# Recognition of a glutaredoxin domain by a minibinder

Target, a glutaredoxin domain-containing protein from Rhabditina: MGGVTSKVNVDVVQEQVKKDPVVMYTKNSCTFCNKAKDLFSDVKVAYKEVNLDSLKEAQPQDYLGIVNGLVYTTRQTSVPQIFICGRFVGGFTELEALRNAGHLFEAIAQCTGENAPQE

Starting binder, 85 residues: QALAGLSDDERYLELERIFREIARRSRGSDLREAYREAQRELDRLRDAGQITEFIYVLGLAMILRMFLDAADEELDEYARARRAQ

The two are predicted to dock like this:
């Protein structure tokens, strides 16, 4: 049984973010999380939500290791934290910039292949 | 504060104590100030060679957990300010 610093579940986070083309880590009552959800709804993109408050309640033994693994991966201290095709994009500001630059569907297509724009 | 001679578990626990004290001193005040102070302390310890990059990242995770426990409006303001920097 390891000490507190042995609870860094990077592999769990990496598996989570690869299971769906878009994965977003959130908390309850999170304005920028809601803005990200609105953006995804507006452009009709499906996403997998990993709510960290729900995780803490449902899987308390795994919570610390997963939060440590997430921050080890992203180095971010806030939510939302958004992954596209297993790659960390950032939060709402970075997602919005990706959409406004016209690169959002291109990023998603890297692991789906169906949304790549023609010409 | 001589964290350099401690084990990683001891460094983690001492860092957690430091962040708890920062939160206590900020009770009833600007949550953004507490998070900025926690970030500054974490950076100072790394720059002084008292913690490793590994413990630094676990300190960032402590700051995220502080965010997860805070009111949504406070987190949104802090997140905007950080990204604007």
């Amino acid at each position: 049984m390891g000490g507190v610093t042995s609870k860094v579940n990077v592999d769990v986070v990496q598996e989570q973010v690869k299971k769906d083309p878009v994965v977003m880590y959130t908390k309850n009552s999170c304005t920028f999380c809601n803005k990200a959800k609105d953006l995804f709804s507006d452009v009709k993109v499906a996403y997998k939500e990993v709510n960290l408050d729900s995780l803490k309640e449902a899987q308390p033994q795994d919570y610390l290791g997963i939060v440590n693994g997430l921050v080890y991966t992203t180095r971010q201290t806030s939510v939302p934290q958004i992954f596209i095709c297993g790659r960390f994009v950032g939060g709402f500001t970075e997602l919005e910039a990706l959409r406004n630059a016209g690169h959002l569907f291109e990023a998603i297509a890297q692991c789906t292949g169906e949304n790549a724009p023609q010409e | 504060q001589a964290l350099a001679g401690l084990s990683d578990d001891e460094r983690y626990l001492e860092l957690e104590r430091i962040f708890r004290e920062i939160a206590r001193r900020s009770r009833g005040s600007d949550l953004r100030e507490a998070y900025r102070e926690a970030q500054r302390e974490l950076d100072r310890l790394r720059d002084a060679g008292q913690i490793t990059e590994f413990i630094y990242v676990l300190g960032l995770a402590m700051i995220l957990r502080m965010f997860l426990d805070a009111a949504d409006e406070e987190l949104d303001e802090y997140a905007r300010a950080r990204r604007a920097q």

The site combined a helical surface of the target (Tyr63 to Tyr72), the following loop (Arg75 to Ser78) and the N-terminal segment around Val4 and Thr5. The binder laid its third helix across this surface, while its first helix met the N-terminal segment and its C-terminal loop reached the target's Lys27, Thr31 and Phe32.

All structures and binding effects described here were computed, not measured. Each design was compared with the reference, the best design up to that point.

## 1. L58G+L60F+R65V+L75I

L58G+L60F+R65V+L75I gave a large predicted loss, with no reliable binding pose. On the binder's third helix, Leu58 had rested against the target's Thr5 and Asn68, Leu60 against Arg75 and Thr77, and Arg65 against Tyr63, Leu64 and Val67. Glycine removes a side chain and valine shortens one, and both suit helices poorly, but the mutations' individual effects could not be separated.

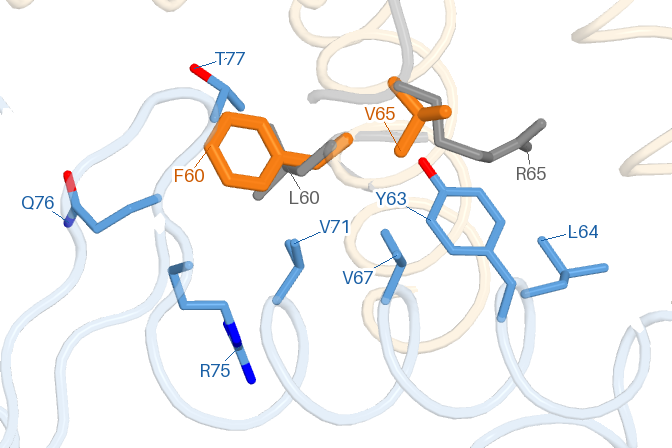
R65V and L60F, overlaid on the earlier pose near target Tyr63, Leu64, Arg75 and Thr77, with old side chains gray, new ones orange and target residues blue. Dashes in these pictures mark polar contacts in a single prediction; the discussion ignores those that don't recur across predictions.

## 2. L68P

L68P scored above the starting design and became the reference. In the binder's loop, Leu68 had packed against the target's Lys27, Leu52 and Tyr63, whereas proline only grazed Lys27. The pose shifted and binder Asp69 lost its salt bridge to target Lys56. In exchange, binder Tyr35 hydrogen-bonded to target Thr77, and the backbone of binder Leu64 to target Lys27. Proline restricts the backbone, so the benefit may have come from loop shape.

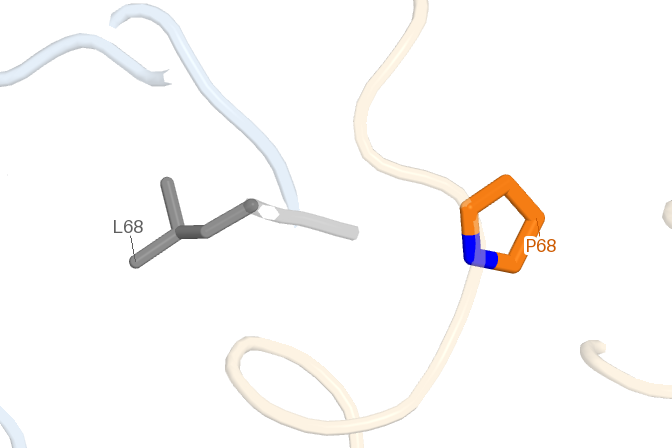
L68P, with the old binder overlaid on the new pose and no target residue close enough to show.

## 3. D9E+F54W+L58K+A71G

D9E+F54W+L58K+A71G was expected to reduce affinity sharply, and its pose was uncertain. Binder Phe54 had nestled among target Thr5, Val8 and Tyr72, with Leu58 beside target Asn68. A larger ring and a new charge may have fitted this patch badly. Binder Asp9 and Ala71 had also made contacts, at the target's N-terminus and Cys30 respectively, so the cause remained open.

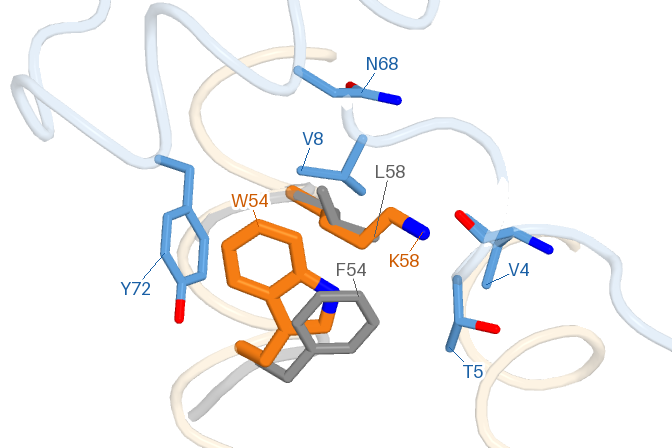
F54W and L58K, overlaid on the earlier pose near target Thr5, Val8, Asn68 and Tyr72.

## 4. L64F

L64F scored far below the reference. Leu64, on the binder's third helix, had packed against target Thr77 and Ser78. Phenylalanine kept these neighbors and the backbone hydrogen bond to Lys27, and extended its packing to Lys27, Leu52, Val67, Val71 and Val79. The wider contact did not explain the loss; possibly the rigid ring was too bulky to sit comfortably.

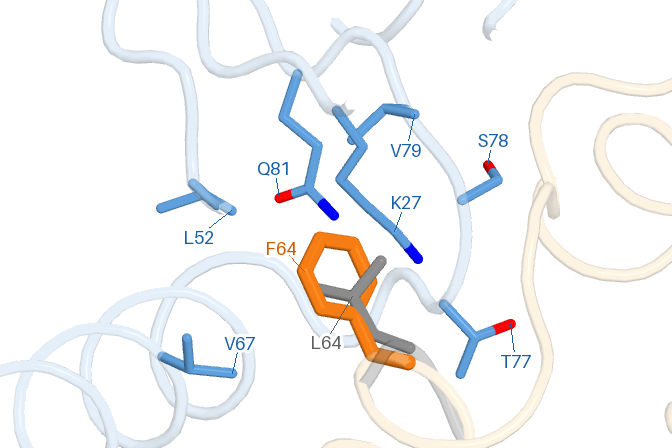
L64F among target Lys27, Leu52, Val67, Thr77, Ser78 and Val79.

## 5. L75P

L75P left predicted affinity about unchanged and was not retained. Neither residue at this binder loop position touched the target consistently. Binder Asp72 gained contact with target Cys30 and a hydrogen bond to the Thr31 backbone, while binder Arg80 lost its hydrogen bond to target Thr93, changes that may have offset each other.

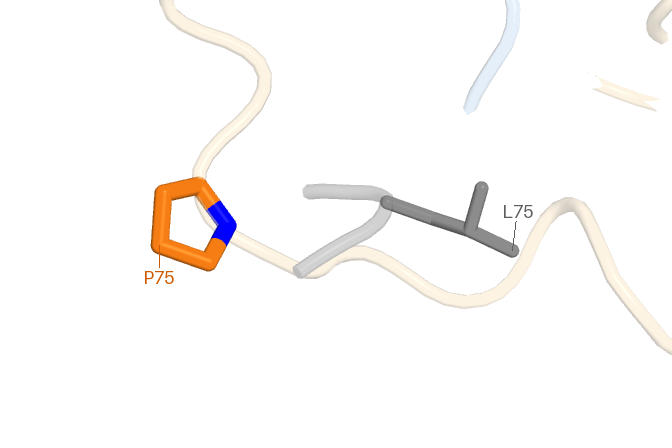
L75P, with the old binder overlaid on the new pose and no target residue within range.

## 6. D8W+P68Y+R80S+R83S

D8W+P68Y+R80S+R83S produced a predicted loss. The binder's new Trp8 reached target Met1, and Tyr68 reached Ser78 and Val79. However, binder Ser80 lacked arginine's hydrogen bond to target Thr93, and Ser83 kept a hydrogen bond to Gln76 but gave up the salt bridge to Glu94. The backbone bond from binder Leu64 to target Lys27, which had arrived with Pro68, also disappeared. Losing the proline may have mattered, though this design did not isolate it.

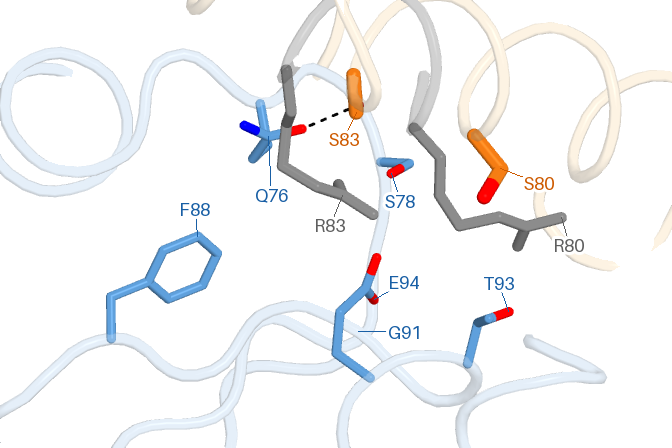
R83S and R80S near target Gln76, Thr93 and Glu94.

## 7. V57A

V57A scored level with the reference, which stayed in place. On the binder's third helix, alanine lost valine's contact with target Val71 but still touched Tyr72 and Arg75. Binder Asp72 and Arg82 gained hydrogen bonds to the target backbone, while Asp9 lost its bond to Val4. A small nonpolar side chain seemed sufficient at position 57.

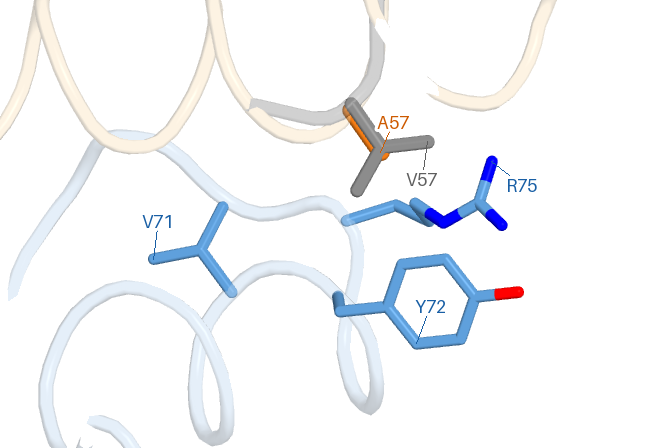
V57A beside target Val71, Tyr72 and Arg75.

## 8. R11Q

R11Q brought neither a predicted gain nor a loss and was set aside. Position 11, on the binder's first helix, made no lasting target contact with either side chain, which probably explained why its charge was dispensable.

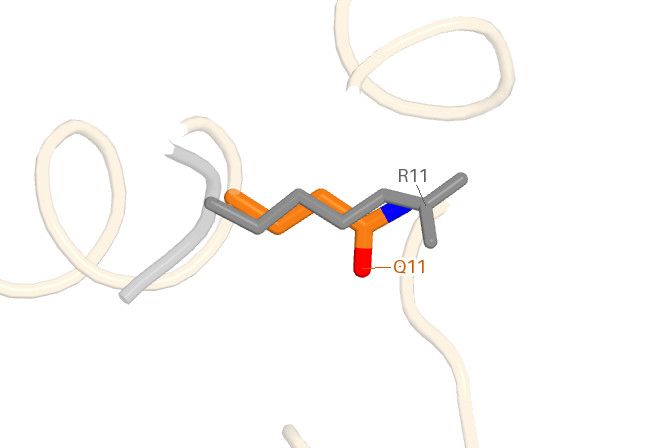
R11Q, with no target residue near enough to appear.

## 9. D9E+L75P+R80H+R83Q

D9E+L75P+R80H+R83Q was expected to enhance affinity and became the reference. On the binder's first helix, Glu9 kept aspartate's contacts with target Gly3 and Val4 and added hydrogen bonds to the Thr5 backbone and side chain. A carboxylate suits such exposed donors, and glutamate's extra length may have helped it reach them.

The pose shifted, and binder His80 and Gln83 abandoned the arginines' contacts with target Thr93, Gln76 and Glu94. Instead, binder Pro75 packed on target Phe32, Ala71 formed a backbone hydrogen bond with Val79, and Asp72 engaged Cys30 and Thr31. Since L75P alone had been neutral, the gain presumably needed at least one of the other mutations.

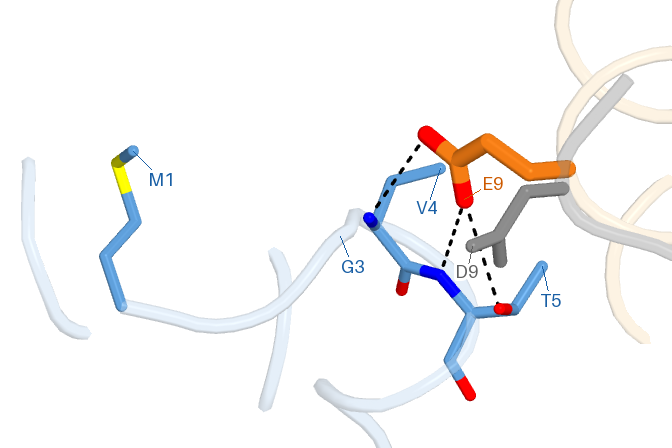
D9E beside target Met1, Gly3, Val4 and Thr5.

## 10. Q39N

With Q39N, predicted affinity stayed much the same, and glutamine was kept. Gln39, on the binder's second helix, had hydrogen-bonded to target Thr77, which the shorter asparagine scarcely reached. The pose shifted, trading some contacts of binder Glu9, Ala71 and Asp72 for new ones at Leu60, Leu64 and Phe67. The Gln39 bond thus appeared replaceable.

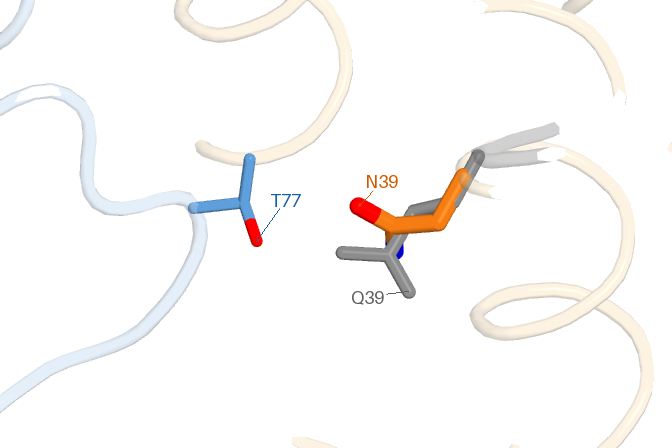
Q39N next to target Thr77.

## 11. D8S+E53Y+L64Q+D69S

D8S+E53Y+L64Q+D69S scored far below the reference and bound in a different modelled pose. Binder Tyr53 met target Asn68, in place of glutamate's salt bridge to Arg75. Binder Gln64 left Thr77 and Ser78 and only brushed target Lys7. Because binder Asp8 and Asp69 had made marginal contact, the lost charge pair and the polar replacement for leucine were the likelier causes.

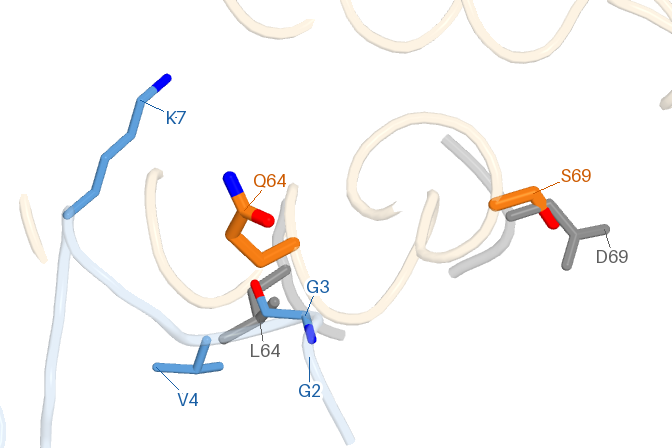
L64Q and D69S, with the old binder overlaid on the new pose, near target Gly3, Val4 and Lys7.

## 12. L58I+L60Y+Y78Q+R82E

For L58I+L60Y+Y78Q+R82E, the predicted loss was large and no dependable pose emerged. Binder Tyr78 and Arg82 had lacked steady target contacts, which pointed tentatively to the helical leucines. Isoleucine's branching may have disturbed packing on target Thr5 and Asn68, or tyrosine may have crowded Arg75 and Thr77, as phenylalanine might have in design 1.

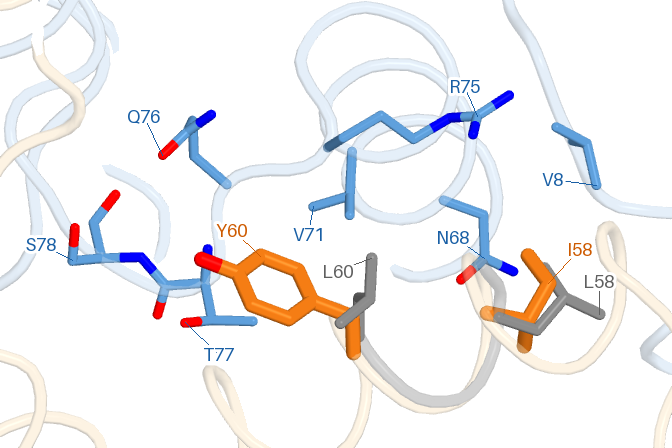
L60Y and L58I, overlaid on the earlier pose near target Asn68, Val71, Arg75 and Thr77.

## 13. Y35F+I55T+L64I+E74D

Y35F+I55T+L64I+E74D was expected to reduce affinity greatly. Binder Phe35 still packed on target Thr77 but lacked the hydroxyl that had hydrogen-bonded to its side chain and backbone. Binder Ile64 touched Thr77 but no longer Ser78, and Glu9 loosened its hold on target Gly3 and Val4. Binder positions 55 and 74 had made little or no contact, suggesting that the Thr77 region was sensitive even to conservative mutations.

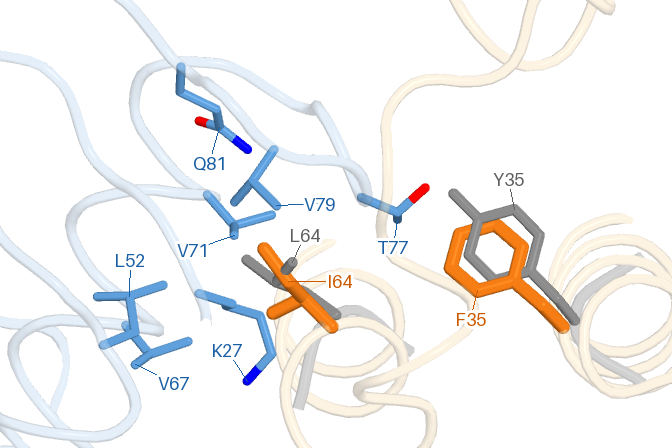
L64I and Y35F around target Val67, Val71, Thr77 and Val79.

## 14. F54V+L64E+R65E+R82M

F54V+L64E+R65E+R82M scored well below the reference, a large loss that left the pose unresolved. Valine removed the binder ring that had covered target Thr5 and Val8. The glutamates placed adjacent negative charges where binder Leu64 had packed on Thr77 and Ser78, and Arg65 on the target's Tyr63, Leu64 and Val67. Burying carboxylates is costly and may have contributed.

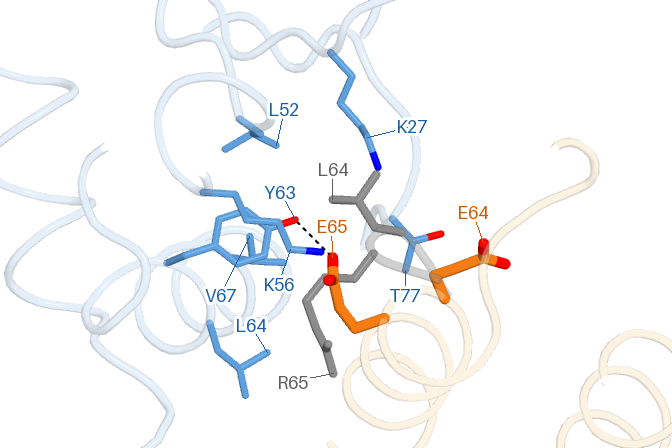
R65E and L64E near target Lys27, Tyr63, Leu64, Val67 and Thr77.

## 15. L64F+R65E+E73S+Y78F

A large predicted loss followed L64F+R65E+E73S+Y78F. Binder Phe64 packed broadly, as in design 4, and Glu65 hydrogen-bonded to target Tyr63 but lost target Leu64. In the binder's loop, Glu73 had packed on target Phe32, Gly91 and Phe92 and hydrogen-bonded to Val79, Phe92 and Thr93; serine kept only faint contact with Phe32 and Ser78. Losing this network probably hurt, although L64F had been damaging by itself.

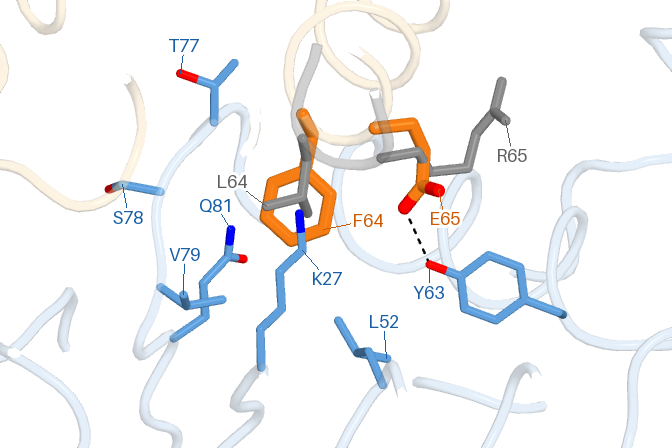
L64F and R65E near target Lys27, Leu52, Tyr63, Thr77 and Val79.

## 16. Q39Y+V57D+L64F+R65L

Q39Y+V57D+L64F+R65L fell far below the reference in predicted affinity. Binder Tyr39 preserved the hydrogen bond to target Thr77, and Asp57 formed a salt bridge with Arg75. Yet binder Leu65 lost target Leu64, the pose shifted, and the binder's Tyr35 packing on Thr77 and Ala71 bond to Val79 vanished. Phe64 was again a likely contributor.

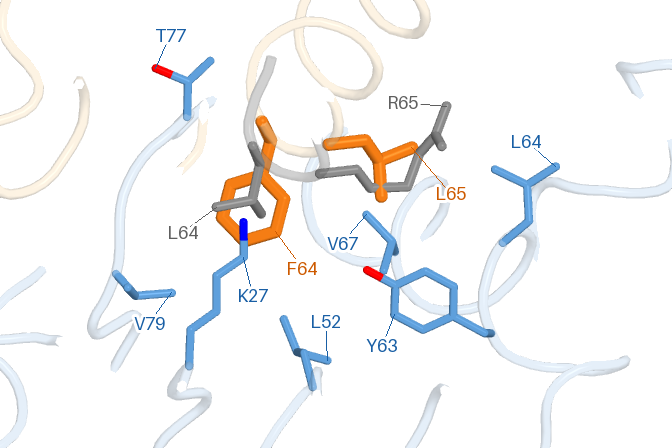
L64F and R65L near target Lys27, Tyr63, Leu64, Val67 and Thr77.

## What the target favored

Design 9 was the best overall. It carried D9E+L68P+L75P+R80H+R83Q, scored above the start and had a confidently modelled interface.

Final binder: QALAGLSDEERYLELERIFREIARRSRGSDLREAYREAQRELDRLRDAGQITEFIYVLGLAMILRMFPDAADEEPDEYAHARQAQ

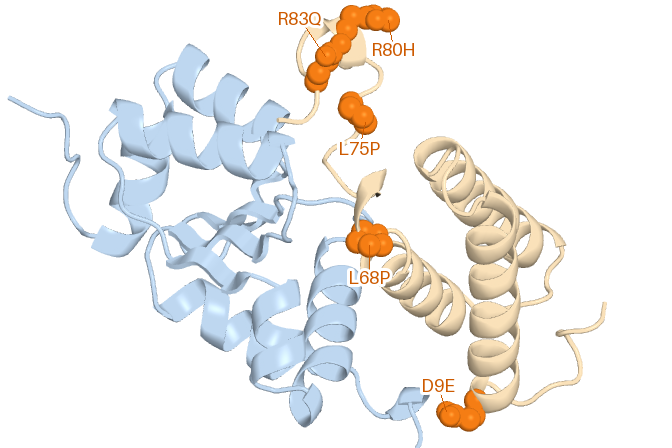
The final complex, with the target pale blue, the binder pale orange and side chains that differ from the start as orange spheres.

The predictions favored a closely fitted nonpolar face on the binder's third helix: aromatic Phe54, aliphatic Leu58, Leu60, Ile63 and Leu64, and small residues at 57 and 61. Glu53 flanked it by pairing with target Arg75, and the long Arg65 lay over the target's helix.

Around this face, they favored a carboxylate at binder position 9 for the target's N-terminal backbone and a tyrosine at 35 for Thr77. In the binder's loop, proline was preferred at 68, while acidic Asp72 and Glu73 bonded to the target backbone at Thr31–Phe32 and Phe92–Thr93. Binder positions 11, 39, 57 and 75 tolerated the single mutations tried.

The clearest change to avoid was phenylalanine at binder position 64, despite its extra contacts. Every design that replaced Leu64, or altered Phe54, Leu58, Leu60 or Arg65, gave a large predicted loss, although only L64F was tested alone.